# Designing a nanobody against a Methylobacterium DUF6894 protein

The target is a DUF6894 domain-containing protein from an unclassified Methylobacterium.

Target sequence: MSERFYFDLENGVITISDKEGVEAASLEEAMDEARKVISEMAEEIAEAFPGETWLLVVRDEAGSLVARLPIKA

Starting nanobody, numbered sequentially rather than by an antibody scheme: QVKLQQSGGGLVQPGGSLRLSCAASESLLFGTPSGWYRQAPGNQRELVATINYIGRTNYADSVKGRFTISRDNAKNTVYLQMNNLEPGDTAVYYCNLYVLISLRDRRDYWGQGTQVTVSS

The predicted pose of the binder on its target:
């Protein structure tokens, strides 16, 4: 069984919705994928938006908030 | 595709001022930091100044108090006002536009460069 999770990007003013989502066997697997995405983009976000806090927000298929993770190295 | 067109460089004496312009072909509002970078011969490109979507600015330590970045959204143009110029400011200046469209679509646009030369 797999579930679909959505990784939105937020900074408190702007929300960029994940239209594709990520298919994962469990919440734990989705969270591992979220941490990989954060690792891949943290430096780029820090350079582009100095002094800002951006979050990767994990939501389930129903739109319910699952986690909010800072995009930091 | 966004096109960035720069203008306003040139030769100036120490202590002088220049204003650089960077005009974009499309609206620049969505999640978009705009920035100025510079590169002197034999050096890596370095950040000079940024301005984000809500107008928050950041500056390299070497230019704080002398340079001011600004944006005119009606003209889709970013400016760099450079005051009290020093020979160490001599470089090619590039404007930059970073567009965060989605998690998987991130785009980086650069202007053509403009030479600034500070010499007596």
């Amino acid at each position: 069984m797999s579930e679909r999770f959505y990784f939105d990007l937020e900074n408190g003013v702007i929300t960029i919705s994940d239209k594709e989502g990520v298919e994962a066997a469990s919440l734990e697997e989705a969270m591992d994928e979220a941490r990989k995405v954060i690792s891949e983009m943290a430096e780029e976000i820090a350079e582009a938006f100095p002094g800002e806090t951006w979050l990767l927000v994990v939501r389930d298929e129903a739109g319910s908030l699952v986690a909010r993770l800072p995009i930091k190295a | 595709q966004v096109k960035l067109q720069q203008s306003g460089g040139g030769l100036v004496q120490p202590g002088g001022s220049l204003r650089l312009s960077c005009a974009a072909s499309e609206s620049l509002l969505f999640g978009t930091p705009s920035g100025w970078y510079r590169q002197a011969p034999g050096n890596q490109r370095e950040l000079v100044a940024t301005i984000n979507y809500i107008g928050r600015t950041n500056y390299a330590d070497s230019v704080k108090g002398r340079f001011t970045i600004s944006r005119d959204n009606a003209k889709n143009t970013v400016y760099l006002q450079m005051n009290n110029l020093e020979p160490g400011d001599t470089a090619v200046y590039y404007c930059n536009l970073y567009v965060l469209i989605s998690l998987r679509d991130r785009r980086d646009y650069w202007g053509q460069g403009t030479q600034v030369t500070v010499s007596s």

Every structure described here, and every gain, loss or tie in binding, is a computational estimate rather than a measurement.

## 1. S102Y/R104N

In the binder's CDR3, S102 grazes target I16, and R104 forms salt bridges with target D18 and E20. Is S102Y/R104N predicted to be a poorer binder than the parent sequence, meaning the best design so far?

Yes, far poorer. No reliable binding pose emerges. Tyrosine may crowd position 102, or asparagine may be too short to reach the target from 104.

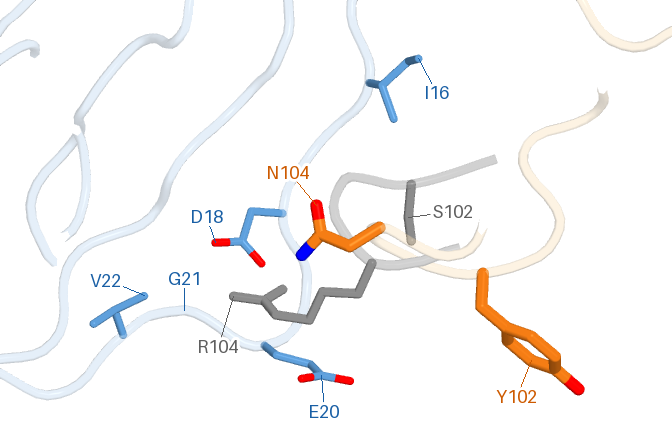
R104N and S102Y on the parent pose, with old side chains gray, new ones orange and target residues, including I16, D18 and E20, blue. Here and below, any dashes link polar atoms that lie close in one sampled model; the description keeps to bonds found in a majority of the models.

## 2. Y53W/N58V/R106I

In CDR2, Y53 hydrogen-bonds to target N11 and lies against V13, I14 and E52, while N58 touches target P50. CDR3's R106 rests on target M41 and pairs with E44. Does Y53W/N58V/R106I leave predicted binding better or worse?

Much worse. The model cannot place this variant with confidence. Isoleucine cannot keep the salt bridge to the target's helix, which may contribute, but the mutations are not separated.

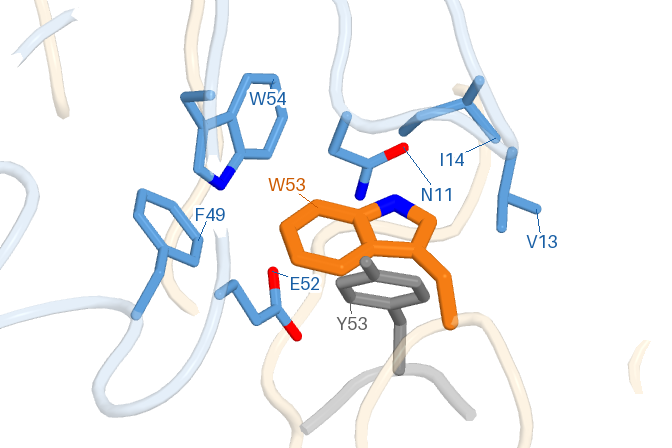
Y53W beside target N11, V13, I14 and E52.

## 3. F30P/G31S/L103V

In CDR1, F30 has no lasting contact and G31 brushes target I14 and F49. CDR3's L103 sits against target F7, L9 and V37. Is F30P/G31S/L103V expected to harm or help the complex?

It helps, and this variant becomes the parent sequence. V103 keeps leucine's partners and adds target L56, S31 settles against I14, and P30 grazes it. Binder L100 also gains target I45. The shorter valine may seat CDR3 more snugly between the target's strands and helix, though the CDR1 mutations could share the credit.

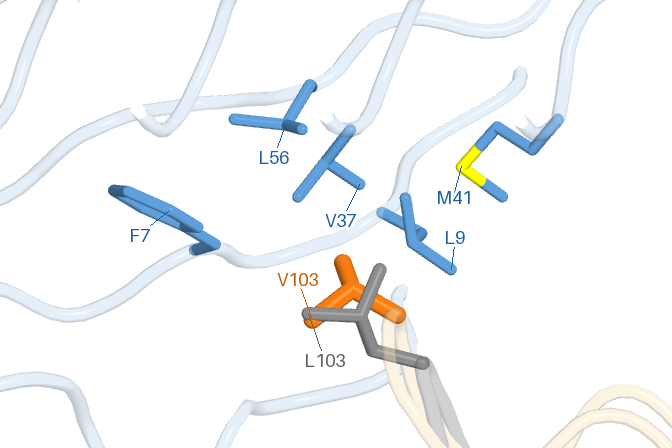
L103V among target F7, L9, V37 and L56.

## 4. N52E/Y98K/L100I

Binder N52 hydrogen-bonds to target E52. Y98 hydrogen-bonds to target E44 and covers A48 and F49, while L100 nestles among target L9, I16, I45, F49 and W54. After N52E/Y98K/L100I, is the nanobody predicted to bind more or less avidly?

Less avidly. K98 keeps only A48, and I100 loses L9 and I45. The new glutamate bonds to the backbone of target G51 but sits near the like-charged target E52. Thinner hydrophobic packing and charge repulsion are both plausible causes.

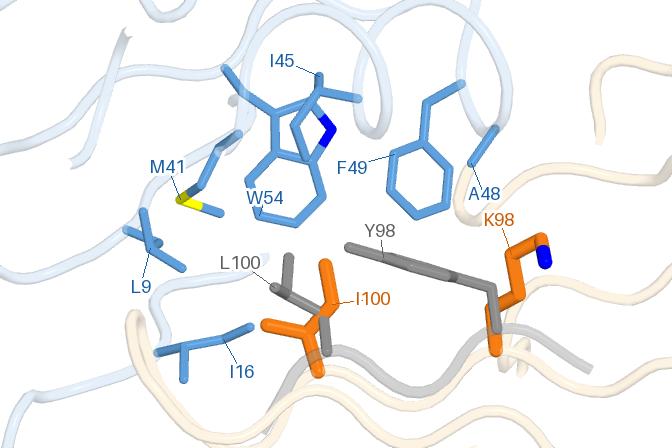
L100I and Y98K near target L9, I45, A48 and F49.

## 5. S31Y/V103P/R104E

Binder S31 touches target I14, V103 occupies the hydrophobic patch around target F7, and R104 pairs with target D18 and E20. Is S31Y/V103P/R104E a poorer binder in the model?

Yes, by a wide margin, with no dependable pose. Glutamate would face acidic neighbours and proline could distort CDR3, so either may be responsible.

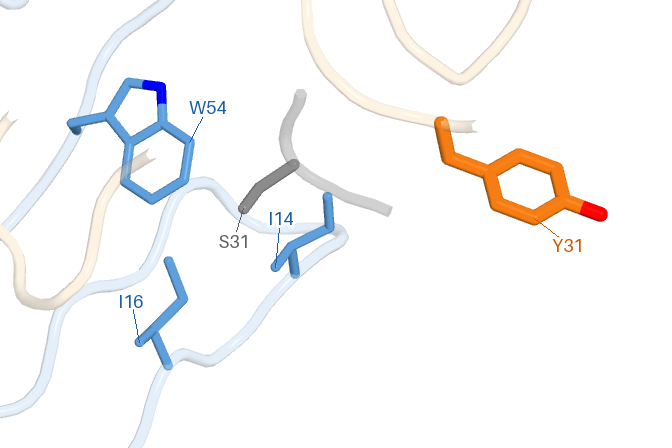
S31Y on the parent pose, near target I14, I16 and W54.

## 6. P30I/L100F/R104Y

Binder P30 skims target I14, L100 reaches a hydrophobic cluster that includes target W54, and R104 holds its salt bridges. Does P30I/L100F/R104Y make computed binding better or worse?

Far worse. I30 finds no stable partner and F100 loses W54. Y104 trades the salt bridges for packing on target V22 and V37 and a hydrogen bond to E33. Binder Y98 and V103 also lose packing, suggesting that the bulkier phenylalanine may unsettle its neighbours.

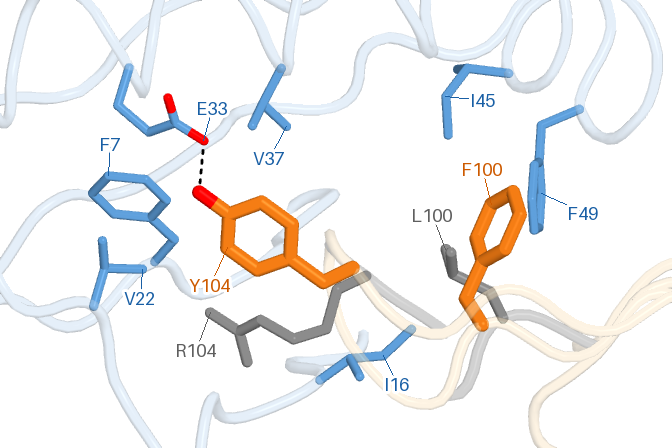
L100F and R104Y with target V22, E33, V37, I45 and F49.

## 7. Y98M/S102D

Binder Y98 meets target E44, A48 and F49, while S102 lies just within reach of target L9 and I16. Is Y98M/S102D harmful or helpful to the modelled complex?

Very harmful. M98 still touches E44 and A48 but gives up the hydrogen bond and F49. D102 only grazes the target, leaving a charge beside hydrophobic side chains. Tyrosine's ring and hydroxyl probably both matter, though the aspartate may add its own cost.

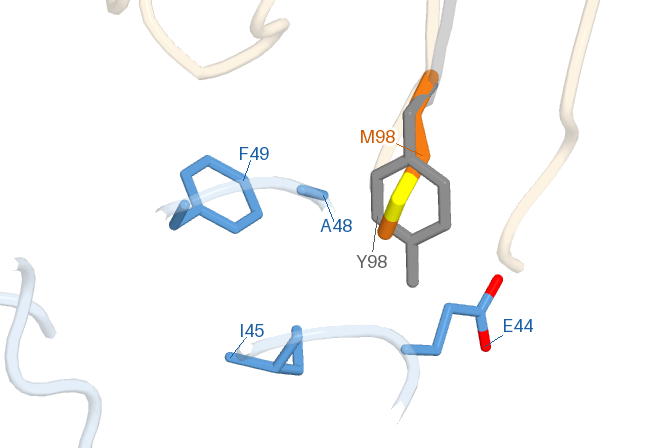
Y98M against target E44, A48 and F49.

## 8. P30A/S102I/V103L

Binder P30 and S102 make only glancing contacts, whereas V103 engages target F7, L9, V37 and L56. After P30A/S102I/V103L, should we expect more or less avid binding?

Much less avid. The pose shifts, with I102 meeting target M41, L103 keeping only L9, and A30 making no lasting contact. Leucine fitted this patch in the starting design, so the larger residue at 102 is a likelier cause of the shift.

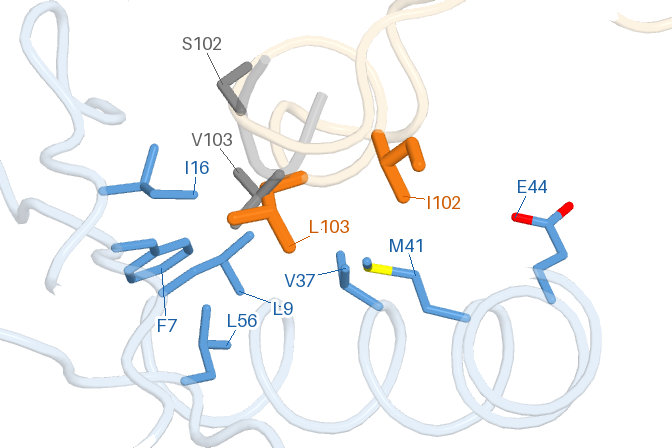
V103L and S102I near target F7, L9, V37 and M41.

## 9. Y53F/S102R

Binder Y53 hydrogen-bonds to target N11 and E52 and lies against V13, I14 and F49. S102 skirts target L9 and I16. Is Y53F/S102R predicted to be a poorer binder than the parent sequence?

Yes, far poorer, and its pose is uncertain. Phenylalanine lacks the bonding hydroxyl, while arginine brings bulk and charge to a hydrophobic edge. Either could contribute.

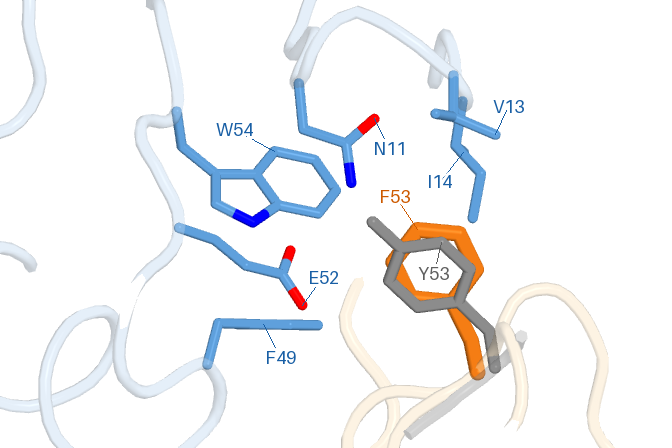
Y53F on the parent pose, beside target N11, I14 and E52.

## 10. P30L/Y53E/R106T

Binder P30 brushes target I14, Y53 spans the target loops bearing N11 and E52, and R106 engages target M41 and E44. Does P30L/Y53E/R106T leave predicted binding better or worse?

Worse. L30 has no regular partner. The glutamate at 53 keeps the bond to N11 but approaches the negative target E52. T106 hydrogen-bonds to E44, without the salt bridge or M41 contact. The added negative charge and lost positive one probably suit this acidic surface poorly.

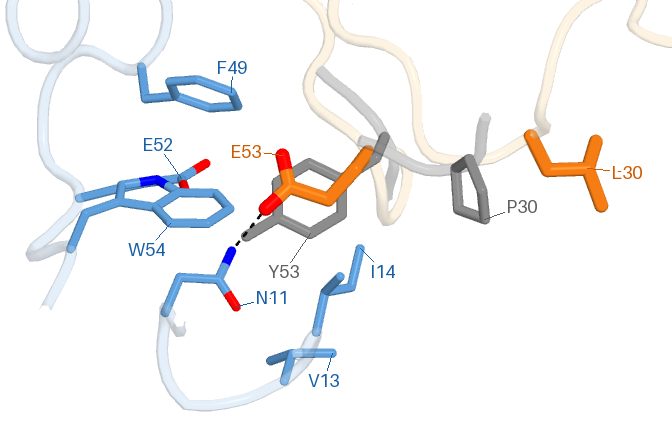
Y53E and P30L near target N11, I14, F49 and E52.

## 11. S31R/R104G

Binder S31 rests on target I14, and R104 pairs with target D18 and E20. Is S31R/R104G expected to be harmful or helpful?

Strongly harmful, with no trustworthy pose. Glycine removes the side chain at 104 and may loosen CDR3, while arginine at 31 would put a charge near hydrophobic I14.

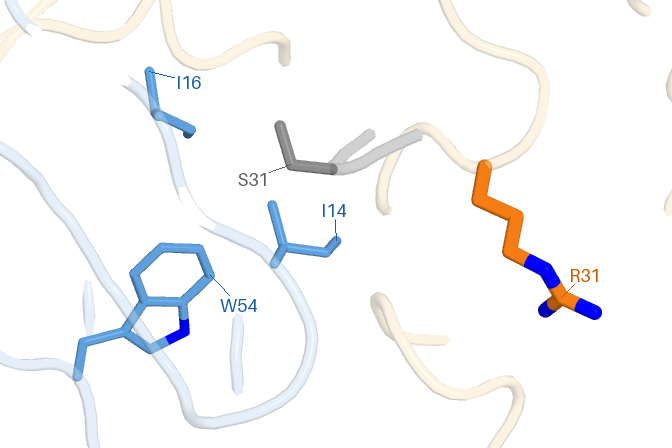
S31R on the parent pose, near target I14, I16 and W54.

## 12. S31G/I101P/S102D

Binder S31 touches target I14, while I101 and S102 both skim target I16. After S31G/I101P/S102D, does the modelled nanobody bind more or less avidly?

Far less avidly, and it finds no convincing pose. Glycine was tolerated at 31 in the starting design, so suspicion falls on CDR3. Proline may bend the backbone beside L100, and aspartate again faces hydrophobic residues.

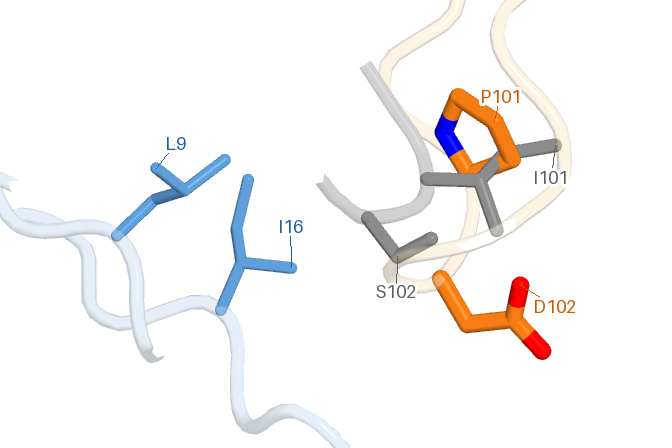
S102D and I101P on the parent pose, beside target L9 and I16.

## 13. S31Y/Y53W

Binder S31 and Y53 both touch target I14, and Y53 also hydrogen-bonds to target N11 and E52. Is S31Y/Y53W predicted to be a poorer binder?

No, it is about equivalent, and the parent sequence stays. W53 keeps only V13 and I14, but Y31 takes over the bonds to N11 and E52 and packs against I14, F49 and W54. One tyrosine seems to stand in for the other, suggesting that CDR1 or CDR2 can supply these contacts.

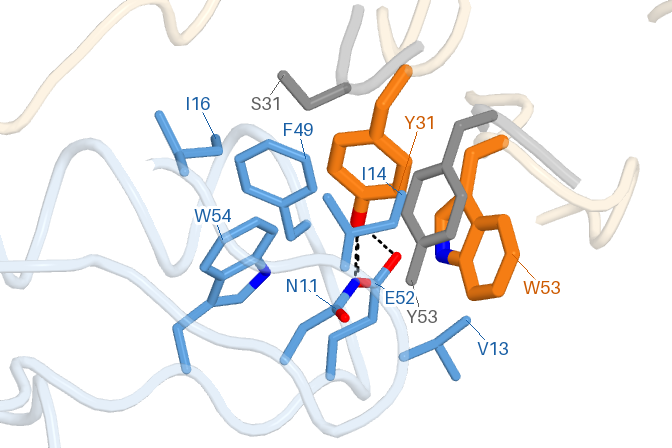
Y53W and S31Y with target N11, I14, F49, E52 and W54.

## 14. T32N/R104Y

CDR1's T32 has no lasting target contact, and R104 still forms salt bridges with target D18 and E20. Does T32N/R104Y make computed binding better or worse?

Better, and it becomes the parent sequence. N32 likewise stays clear of the target. Y104 lies against target V22 and V37 and hydrogen-bonds to E33, so the salt bridges appear dispensable when a ring covers nearby hydrophobic surface. An indirect contribution from N32 remains possible. Step 6 had the same tyrosine, which points to its companions there, P30I and L100F, as the likely trouble.

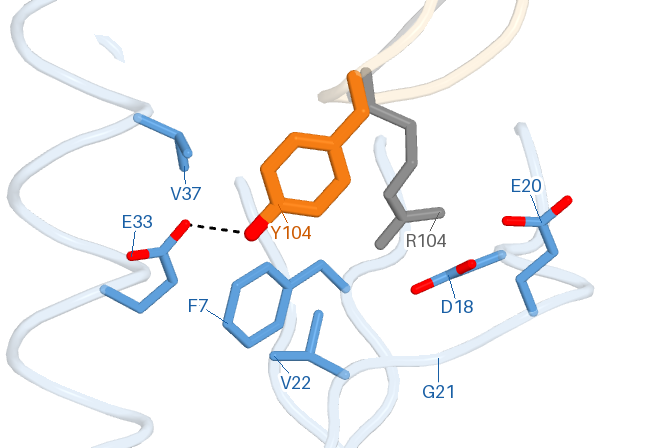
R104Y among target D18, E20, V22, E33 and V37.

## 15. Y53I/N58V/Y104E

Binder Y53 bonds to target N11 and touches I14 and E52, N58 meets target P50, and Y104 engages target V22, E33 and V37. Is Y53I/N58V/Y104E harmful or helpful to the predicted complex?

Harmful. V58 retains P50, but I53 keeps only I14 and E104 has no stable contact. Binder L100 and V103 lose packing too. Removing both rings probably costs coverage, and glutamate may be repelled by the acids around position 104.

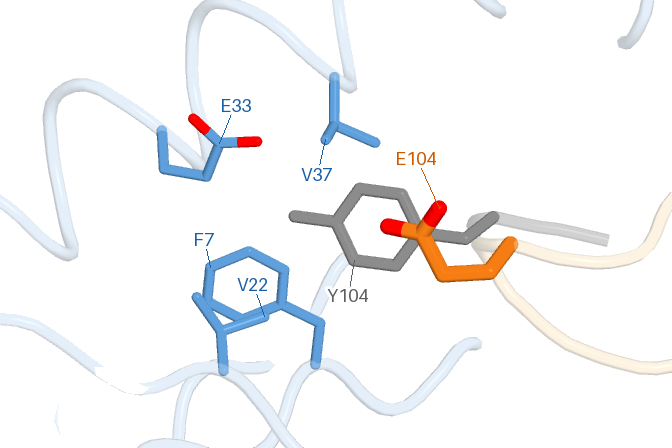
Y104E near target F7, V22, E33 and V37.

## 16. N58H/L100F/S102T

Binder N58 touches target P50, L100 sits in its hydrophobic cluster, and S102 grazes target L9. After N58H/L100F/S102T, is binding expected to be more or less avid?

Much less avid, with no reliable pose. Phenylalanine at 100 also accompanied a large loss in step 6 and may be too bulky, although neither step tests it alone.

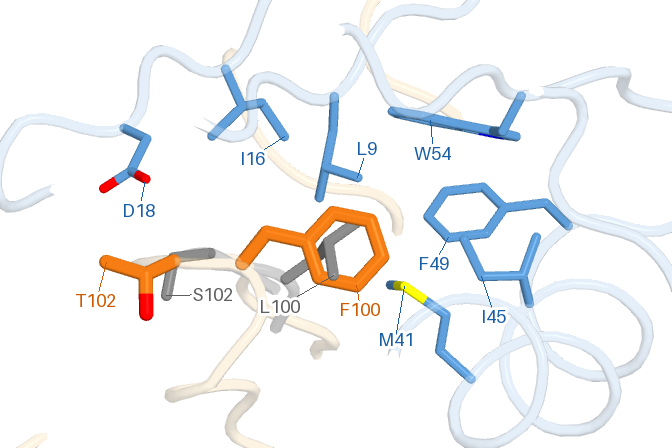
L100F and S102T with target L9, I16, I45, F49 and W54.

## 17. L100I/Y104D

Binder L100 contacts target L9, I16, I45, F49 and W54, and Y104 covers target V22 and V37. Is L100I/Y104D a poorer binder in the model?

Yes, far poorer. I100 holds only I16 and F49, and D104 finds no lasting partner. As in step 4, isoleucine loses L9 and I45, suggesting that branching close to the backbone limits its reach. The short, negative aspartate probably compounds the loss.

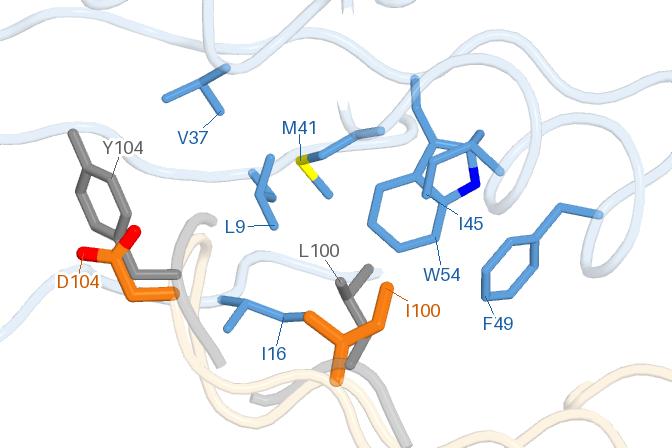
L100I and Y104D near target L9, V37, I45 and W54.

## 18. P33G/R56N/N58K

CDR1's P33 lies against target A48 and F49. In CDR2, R56 forms a salt bridge with target E52 and N58 touches target P50. Does P33G/R56N/N58K leave predicted binding better or worse?

Better, and the mutations are kept. G33 only brushes its old partners, N56 hydrogen-bonds to the backbone of P50, and K58 packs against P50. Binder L47 and T50 gain contacts with target E47, although Y53 loses N11 and I14, and Y104 loses its bond to E33. Smaller residues at 33 and 56 may let the nanobody settle closer to the end of the target's helix, but no single mutation can be credited.

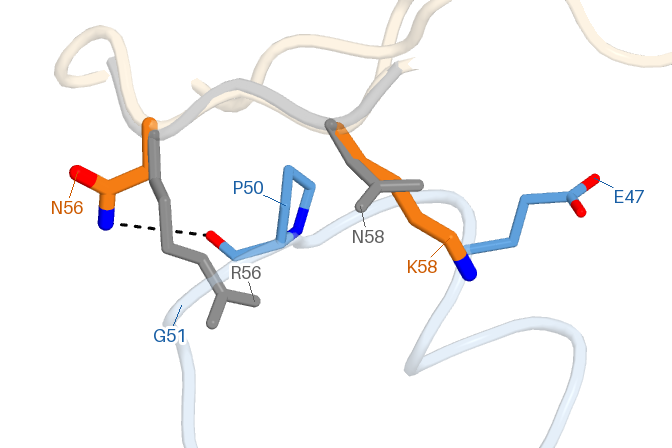
R56N and N58K beside target E47, P50 and G51, with the parent overlaid on the variant's pose.

## What does this target want from a binder?

The best design combines F30P/G31S/L103V, T32N/R104Y and P33G/R56N/N58K. It is predicted to bind far better than the starting nanobody, with a confidently modelled interface.

Final sequence: QVKLQQSGGGLVQPGGSLRLSCAASESLLPSNGSGWYRQAPGNQRELVATINYIGNTKYADSVKGRFTISRDNAKNTVYLQMNNLEPGDTAVYYCNLYVLISVYDRRDYWGQGTQVTVSS

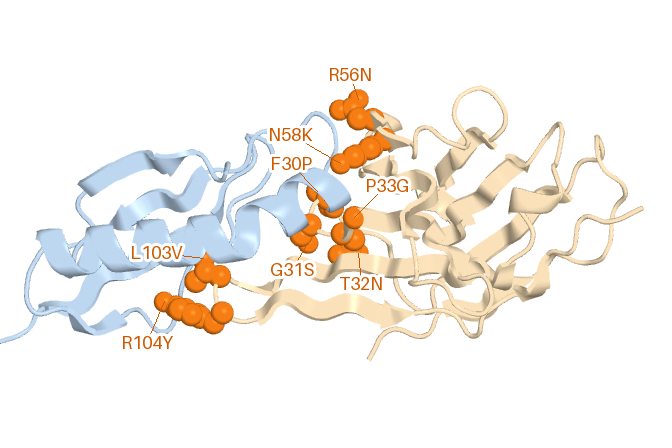
The whole final complex, with the target pale blue, the binder pale orange and side chains that differ from the start as orange spheres.

The predictions favor a hydrophobic CDR3 core of the right shape: leucine at 100 for target L9, I16, I45, F49 and W54, and valine at 103 for target F7, L9, V37 and L56. Around it, they favor tyrosine at 98 and arginine at 106, both engaging target E44. Position 104 suits a large side chain with a polar tip. In the final model its tyrosine covers target V22 and hydrogen-bonds to D18.

Away from CDR3, the predictions favor hydrogen bonding to the target's helix end and the following loop. Binder Y37 and T50 bond to target E47, N52 to target E52, and both N52 and N56 to the backbone of target P50, with K58 packed alongside.

They disfavor acidic residues at binder positions 52, 53 and 104, isoleucine or phenylalanine at 100, proline at 101 or 103, and every tested replacement for the small serine at 102. Because mutations always came in groups, these preferences are inferences from patterns across the steps.